# Tuning a nanobody against a Bacillota iron chaperone

The starting design is a 124-residue nanobody (VHH) that meets its target, an iron chaperone from Bacillota, through all three CDR loops.

Target, possibly a single domain: MSWQMPTFALHGNLVHFAAHKNHIGFYPGPSGIDAFKHELSEYKGAKGSVQFPLDKLLPYDLISRVVKFRVTENTKLAANRLKKKN

Starting nanobody: QVQLQESGGGLVQAGGSLRLSCTVSGRTPGYLVTGWFRQAAGKGREFVAAMFLILDTTYHTDSVKGRFTISKDSAKNTMYLQMNSLKPEDTAVYYCAHSLSVDGITSESAYANWGQGTQVTVSS

Predicted complex (target, then binder):
């Protein structure tokens, strides 16, 4: 099973990546962009997305921290839903 | 162009170990997934293992789980495939490849850049 399937079934579509000719598009959503806006400010972006040039090393640590933030945020929402139903 | 080079292949007896390396060079080092594939003589190329570079998450095909470990050394821009408890059926040419997509990582079609391959031969 792909890495994407188990993680996103638990957390939904938390983040998305898209390959383009000259950049990778990263789509962590508005909360992910807002939470890391200072560290992401050097990259082209929009409300819920940012672009990383392919002619440079990707900022793997930064991207990982944004993804971890989104995972944690979504896990708290899922846990809260379960508590209310119980 | 991004170039991938595998090394560390060779002849080993069953039960033995080898560590394969995949070194990346070239102007465009950006990728999200490193995958290892293998091709036995007369067969198609099959998925072995992959590492998602974002969270250092790994995935292995069932036949190598517990025996093979994928890892990285970011300082050397090198990925490794540690192969333990080798069996004759592990005999193949091993290829590393990388992908700009996190989707479909077990399919060859998800990977854009491939190494030349390194021969691993496991004798009984």
């Amino acid at each position: 099973m792909s890495w994407q399937m188990p993680t996103f079934a638990l957390h939904g579509n938390l983040v998305h990546f898209a390959a383009h000719k000259n950049h990778i598009g990263f789509y962590p959503g508005p909360s992910g962009i807002d939470a890391f806006k200072h560290e992401l400010s050097e990259y082209k972006g929009a409300k819920g997305s940012v672009q990383f040039p392919l002619d440079k090393l990707l900022p793997y640590d930064l991207i990982s921290r944004v993804v971890k933030f989104r995972v944690t945020e979504n896990t708290k929402l899922a846990a809260n839903r379960l508590k209310k139903k119980n | 162009q991004v170039q991938l080079q595998e090394s560390g292949g060779g002849l080993v007896q069953a039960g033995g170990s080898l560590r394969l390396s995949c070194t990346v060079s070239g102007r465009t080092p950006g990728y999200l997934v490193t995958g290892w594939f293998r091709q036995a003589a007369g067969k198609g190329r099959e998925f072995v293992a992959a590492m998602f570079l974002i969270l250092d998450t790994t995935y292995h095909t069932d036949s190598v789980k517990g025996r093979f470990t994928i890892s990285k050394d970011s300082a050397k821009n090198t990925m490794y495939l540690q192969m333990n408890s080798l069996k004759p059926e592990d005999t193949a040419v091993y290829y590393c490849a990388h992908s700009l997509s996190v989707d479909g990582i077990t399919s060859e079609s998800a990977y854009a850049n491939w190494g030349q391959g390194t021969q691993v031969t496991v004798s009984s």

Numbering is sequential along each chain, without an antibody scheme. In CDR1, the Tyr31 backbone hydrogen-bonds to target Tyr60, and Leu32 rests on target Phe17. CDR2's Leu53, Ile54 and Leu55 lie along the target's helical Tyr60, Ile63, Ser64, Val67 and Lys68. CDR3's Leu100 reaches target strand residues Ala19 and Ile24.

Every structure and binding effect here is predicted by computation, not measured. All replacements are in the nanobody, and each design is built on and compared with the running best.

## 1. F52L + L100Y + V102R

This design is far inferior by the score. No reliable pose emerges. Of the three original residues, only Leu100 has steady contacts, so tyrosine may crowd target Ala19 and Ile24, though the other replacements could also be responsible.

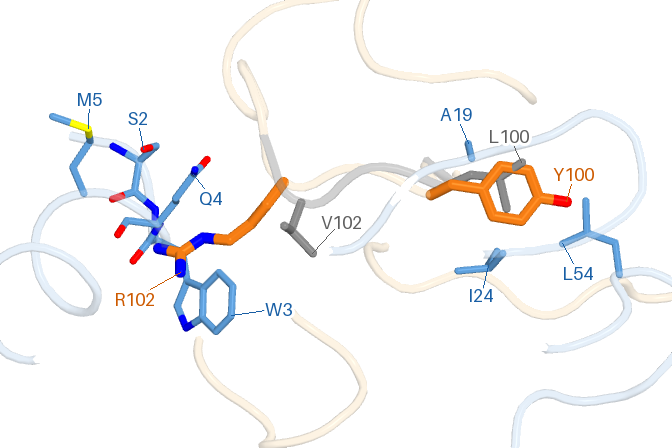
L100Y and V102R laid onto the earlier pose with target Met5, Ala19 and Ile24, with old side chains gray, new ones orange and target residues blue. These views use one predicted model apiece and draw its polar contacts as dashes; the discussion ignores those that don't recur across predictions.

## 2. G30S + F52H + V102I

By the score, this combination is inferior. Gly30 only grazes target Leu54, Lys56 and Leu58, while Phe52 and Val102 have no steady partners. The new pose is uncertain, so contacts cannot explain the decline.

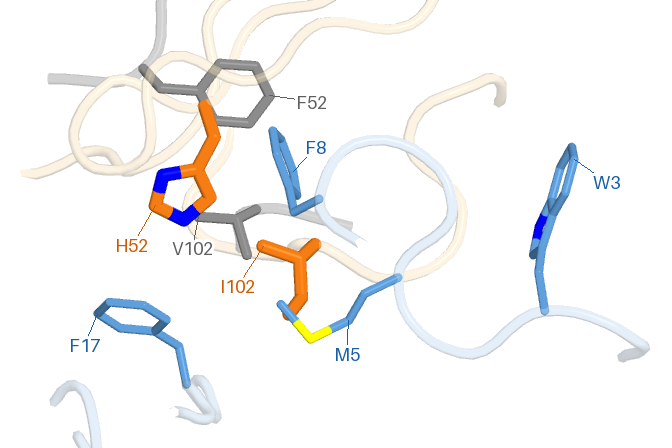
V102I and F52H with target Trp3, Met5, Phe8 and Phe17.

## 3. T28P + G30A + D103T

The result is superior by the score and becomes the running best. CDR1 turns glancing contacts into firm ones: Pro28 packs against target Leu57, while Ala30 nestles against target Leu54 and Leu58 and forms backbone-to-backbone hydrogen bonds with target Leu54 and Lys56. Proline and alanine both restrict backbone motion, which may steady the loop.

In CDR3, Thr103 brushes target Trp3, and the unchanged Phe52 gains target Phe17. No replacement can take sole credit.

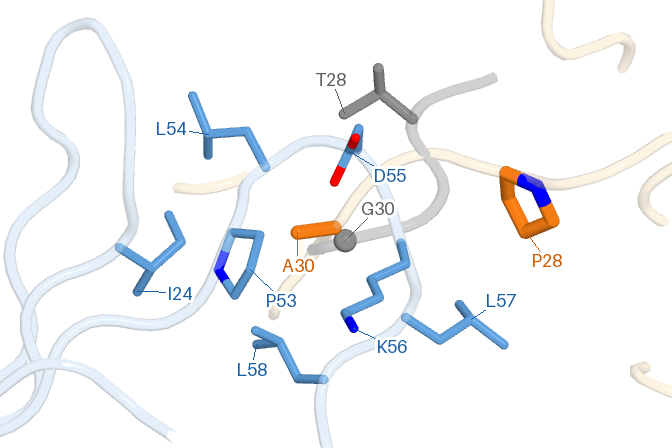
G30A and T28P with target Leu54, Lys56, Leu57 and Leu58.

## 4. Y31F + L32W

This pair proves far inferior by the score, with no dependable pose. In the running best, Tyr31 lies against target Leu57, and Leu32 against target Phe17 and Leu58. Tryptophan may be too bulky there. Tyr31's bond to target Tyr60 uses its backbone, so losing the hydroxyl need not break it.

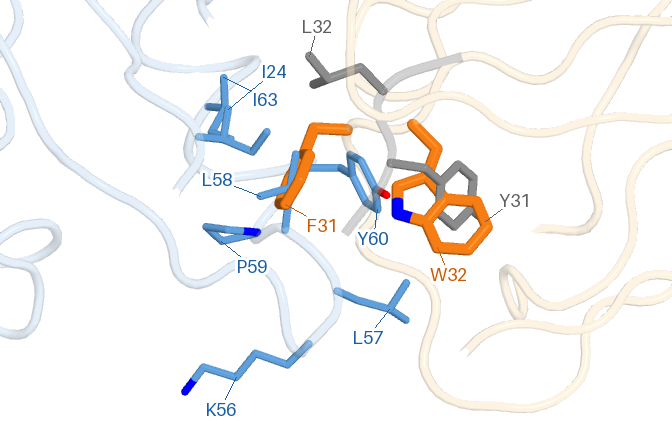
Y31F and L32W laid onto the earlier pose with target Leu57, Leu58 and Tyr60.

## 5. A30M + Y31V + F52V

The score rates this design far inferior, and its placement is unresolved. Methionine may overfill Ala30's spot against the target loop. The valines remove two rings, one lying on target Leu57 and the other on target Phe8 and Phe17.

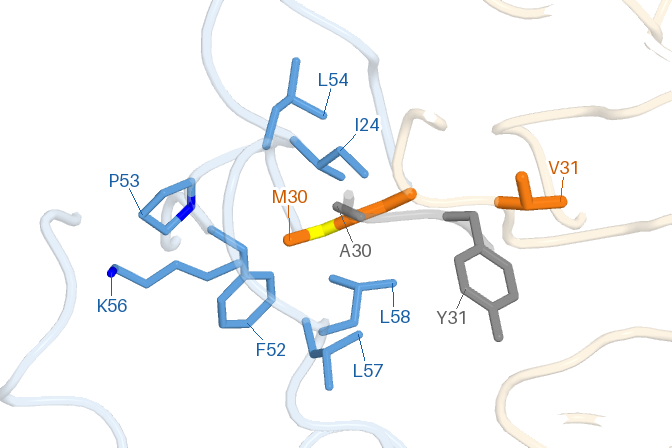
A30M and Y31V with target Leu54, Lys56, Leu57 and Leu58.

## 6. V33Y + T34M + V102T

This set is superior by the score and is carried forward. Thr102 keeps valine's contact with target Phe17 and adds target Met5, plausibly because it offers a similar shape with a polar hydroxyl. Tyr33 just reaches target Pro6, and position 34 still has no steady partner.

CDR2 adjusts too: Ile54 gains a backbone hydrogen bond to target Ser64, Leu55 loses its hold on that serine, and Phe52 leaves target Phe17. These trades reveal no single cause.

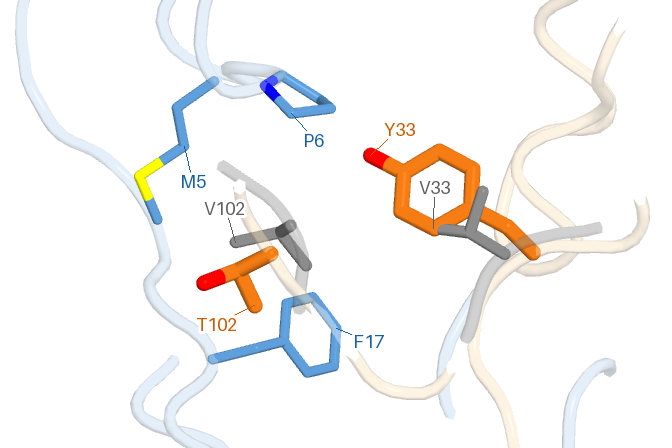
V102T and V33Y with target Met5, Pro6 and Phe17.

## 7. I105T + A110E

Superior by the score, this design takes over as the running best. Ile105's packing on target Trp3 gives way to light threonine contacts with target Met1, Ser2 and Trp3. Position 110 has no steady contact before or after. Thr102 gains target Ala18, while Leu100 loses target Ala19. A more polar CDR3 may settle differently, but the contacts do not clearly explain the gain.

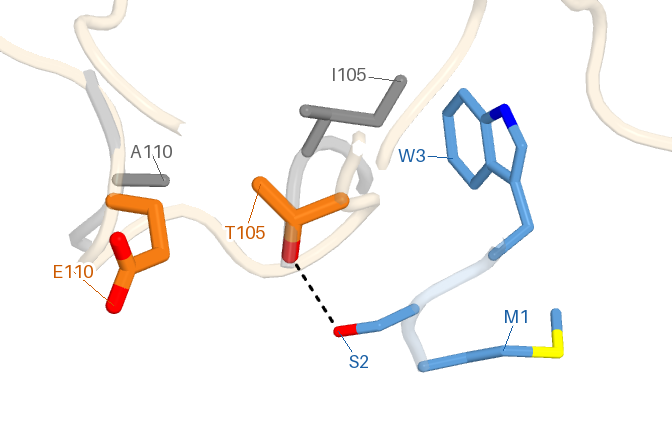
I105T and A110E with target Met1, Ser2 and Trp3.

## 8. S107D + A112S

The design is about level by the score, so the running best stays. Serine and aspartate at 107 both skim target Met1, and position 112 makes no steady contact. Such peripheral CDR3 sites probably have little to gain or lose.

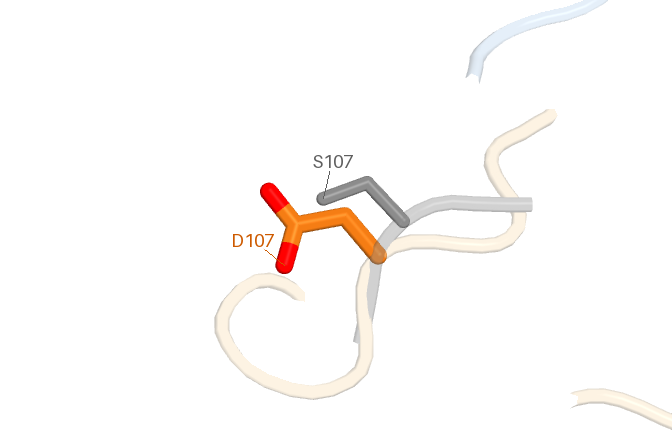
S107D, with no target residue close enough to draw.

## 9. P28T + L53I + S107R

By the score, this one is far inferior. Its direct contacts look preserved: Thr28 meets target Leu57, Ile53 meets target Tyr60, and Arg107 grazes target Met1.

However, Ala30 loses its backbone bond to target Lys56, and Tyr31 comes off target Leu57. New contacts from Phe52 to target Phe17 and Leu100 to target Leu54 apparently do not compensate. Removing the proline may loosen CDR1, although that replacement is not isolated.

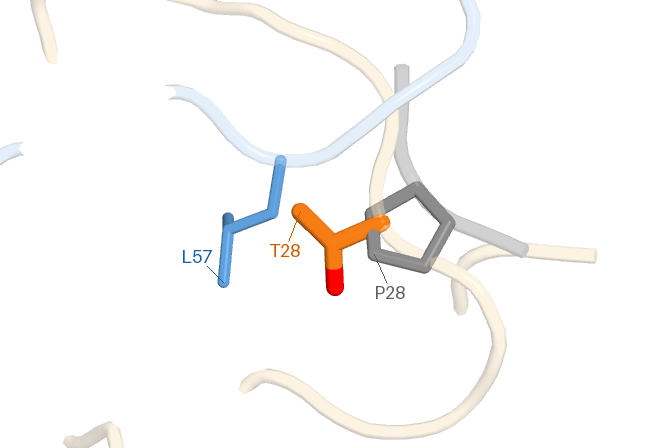
P28T with target Leu57.

## 10. Y59F + T103V

The score is essentially unchanged, and neither replacement is kept. Phe59 in CDR2 retains tyrosine's packing on target Trp3 and Met5 but loses target Pro6, suggesting that the ring matters more than the hydroxyl. Position 103 merely trades a faint contact with target Trp3 for one with target Met5.

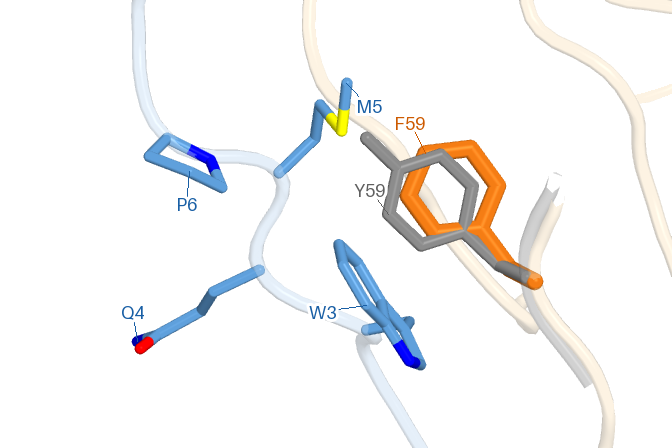
Y59F with target Trp3, Met5 and Pro6.

## 11. L32F + Y33K + F52Y

This trio comes out far inferior by the score. Phe32 keeps target Phe17 and Leu58, but Lys33 gives up tyrosine's light contacts with target Met5 and Phe8. Tyr52 holds target Met5 while swapping target Phe8 for Pro6.

The backbone bond to target Ser64 passes from Ile54 to Leu55, and Leu55 loses target Val67. The larger side chains at 32 and 52 may nudge CDR2 out of place.

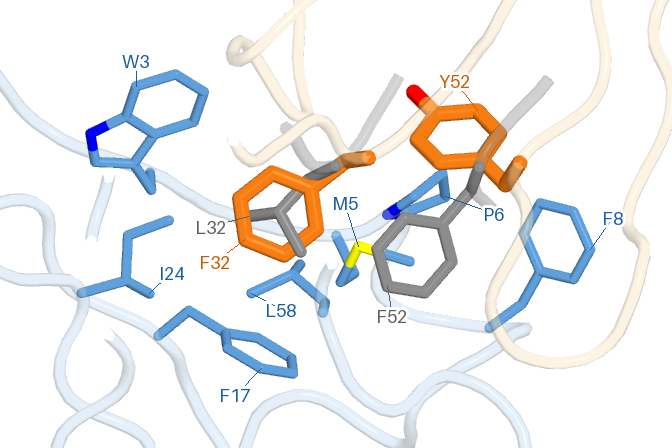
L32F and F52Y with target Met5, Pro6, Phe8, Phe17 and Leu58.

## 12. S101A + S107D + A112S

This design roughly ties the running best by the score and is not adopted. It adds S101A to design 8. Position 101 lacks a steady partner as either serine or alanine, consistent with another tolerant CDR3 site.

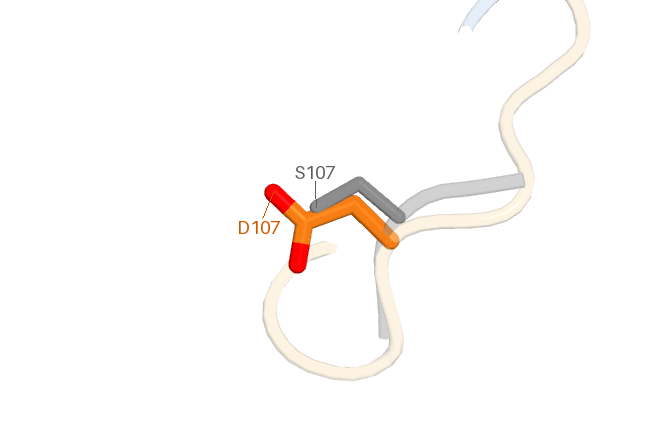
S107D, shown without target residues because none is near enough.

## 13. L53F + L55E + T106L

The outcome is far inferior by the score, and the pose shifts. Phe53 still meets target Tyr60, but Glu55 abandons target Val67 and Lys68 to hydrogen-bond with target His11. A carboxylate is probably a poor match for the nonpolar surface that leucine covers.

Leu106 loses threonine's packing on target Trp3 and its backbone and side-chain hydrogen bonds to the target Met1 backbone. Leucine has no hydroxyl to supply the side-chain bond. Thr102 also moves from target Phe17 and Ala18 to Phe8.

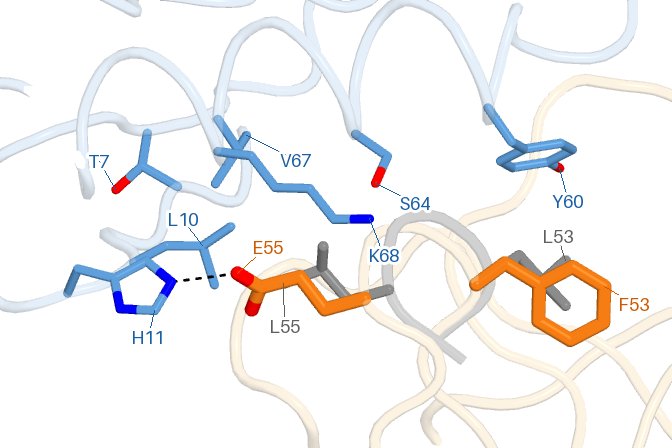
L55E and L53F with target His11, Tyr60, Val67 and Lys68.

## 14. Y31I + Y33D + Y59S

Here the design is far inferior by the score and cannot be placed with confidence. Three rings disappear together. Tyr31 covers target Leu57 and Tyr59 covers target Trp3, Met5 and Pro6, so the likely cost is lost packing, perhaps worsened by a charge near target Phe8.

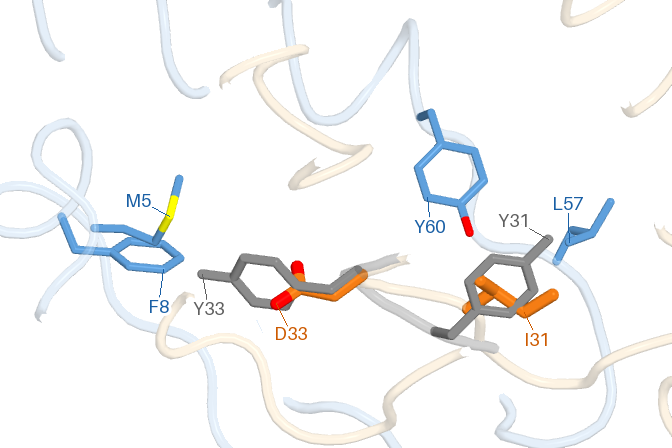
Y31I and Y33D laid onto the earlier pose with target Met5, Phe8, Leu57 and Tyr60.

## 15. F52L + T57F + Y59S

These replacements are far inferior by the score, leaving no trustworthy pose. Thr57 has no steady contact to lose, but Phe52 and Tyr59 together cover the target's N-terminal stretch. Unlike phenylalanine in design 10, serine at 59 offers almost no nonpolar surface.

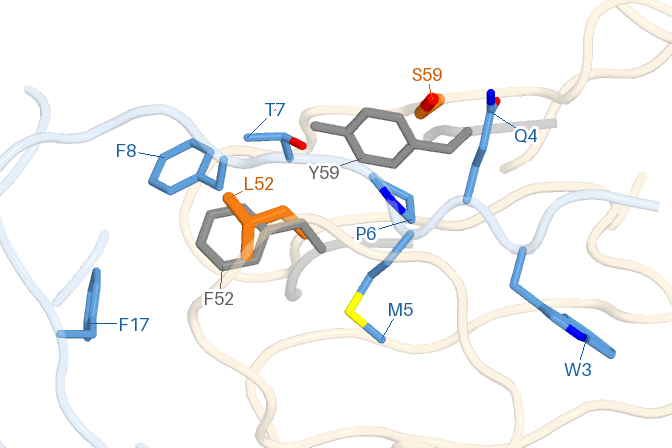
Y59S and F52L with target Trp3, Met5, Pro6 and Phe8.

## 16. A30G + F52M + L55G

The score marks this design as far inferior, and its binding mode is unclear. The glycines remove side chains that rest on target Leu54, Leu58, Val67 and Lys68, and may loosen both loops. Flexible methionine may also substitute poorly for Phe52's flat ring.

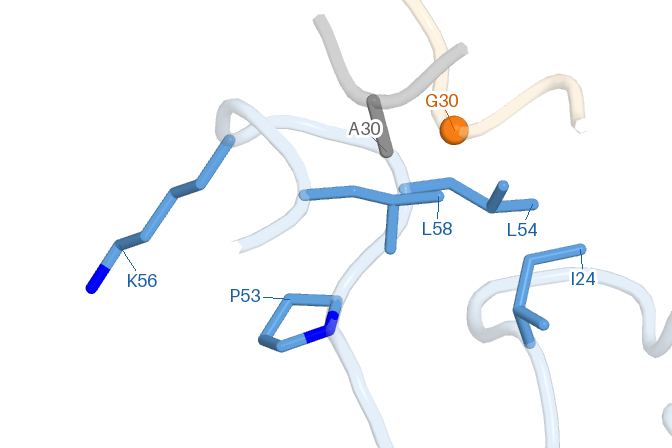
A30G with target Leu54, Lys56 and Leu58.

## 17. F52Y + L53F

This double replacement is far inferior by the score. Tyr52 keeps target Met5 but, as in design 11, loses target Phe8, hinting that its hydroxyl fits badly. Phe53 stays on target Tyr60. Packing even increases elsewhere, with Tyr31 on target Tyr60, Ala50 on target Trp3 and Thr106 on target Met1, so the contacts only partly explain the drop.

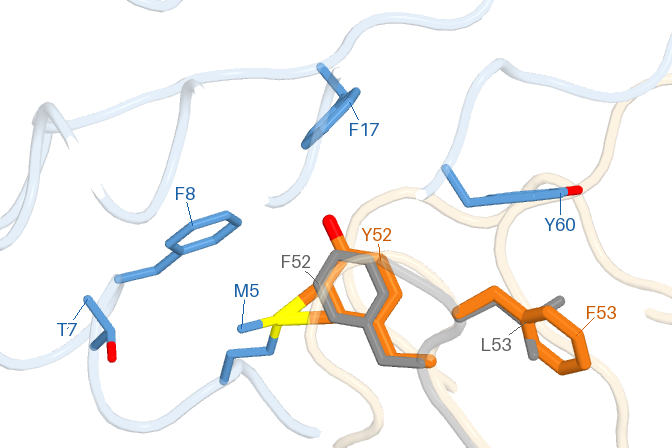
F52Y and L53F with target Met5, Phe8, Phe17 and Tyr60.

## 18. Y31H + F52L + L100M

Against the running best, this design is far inferior by the score, and no convincing pose appears. It alters the side chains resting on target Leu57, Met5, Phe8 and Ile24. Histidine is smaller and more polar than tyrosine, and leucine lacks a ring, but their effects cannot be separated from Met100's.

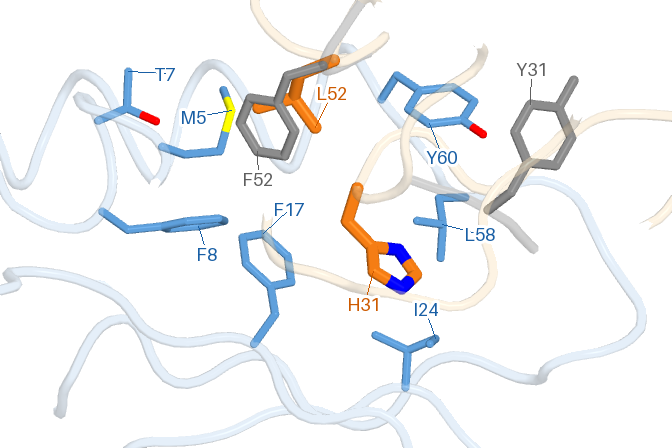
Y31H and F52L laid onto the earlier pose with target Met5, Phe8, Leu58 and Tyr60.

## What this target wants

The overall best is design 7, carrying T28P + G30A + V33Y + T34M + V102T + D103T + I105T + A110E. It is far superior to the start by the score, with a moderately confident predicted interface.

Final nanobody: QVQLQESGGGLVQAGGSLRLSCTVSGRPPAYLYMGWFRQAAGKGREFVAAMFLILDTTYHTDSVKGRFTISKDSAKNTMYLQMNSLKPEDTAVYYCAHSLSTTGTTSESEYANWGQGTQVTVSS

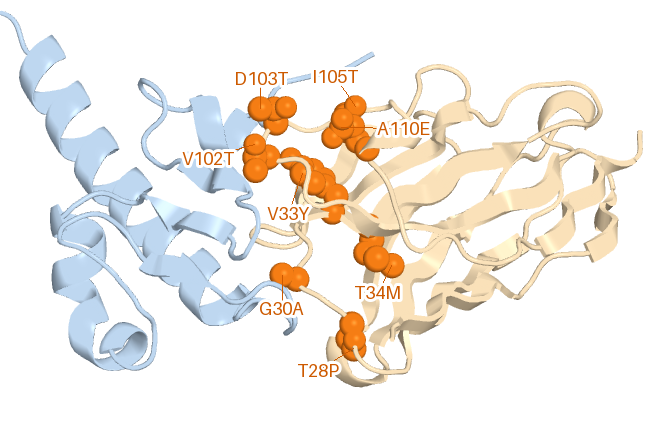
The final complex, with the target pale blue, the nanobody pale orange and side chains differing from the start as orange spheres.

The predictions favor snug nonpolar packing supported by backbone hydrogen bonds. Against the target loop from Leu54 to Leu58, they favor a rigid Pro28, a small Ala30, an aromatic Tyr31 and a medium-sized Leu32. The target's helical surface suits aliphatic Leu53, Ile54 and Leu55, and its strands take Leu100 and Thr102. The target's N-terminal stretch is covered by framework Phe47, Phe52 and a ring at 59, with Thr106 bonding to its backbone.

The predictions disfavor extra bulk at 32 or 53, charge or glycine at 55, and losing the ring at 59 or the hydroxyl at 106. Every design replacing Tyr31 or Phe52 is inferior by the score. Because replacements come in groups, these are patterns rather than isolated effects. Positions 101, 107 and 112 appear to tolerate modest changes, with little predicted benefit.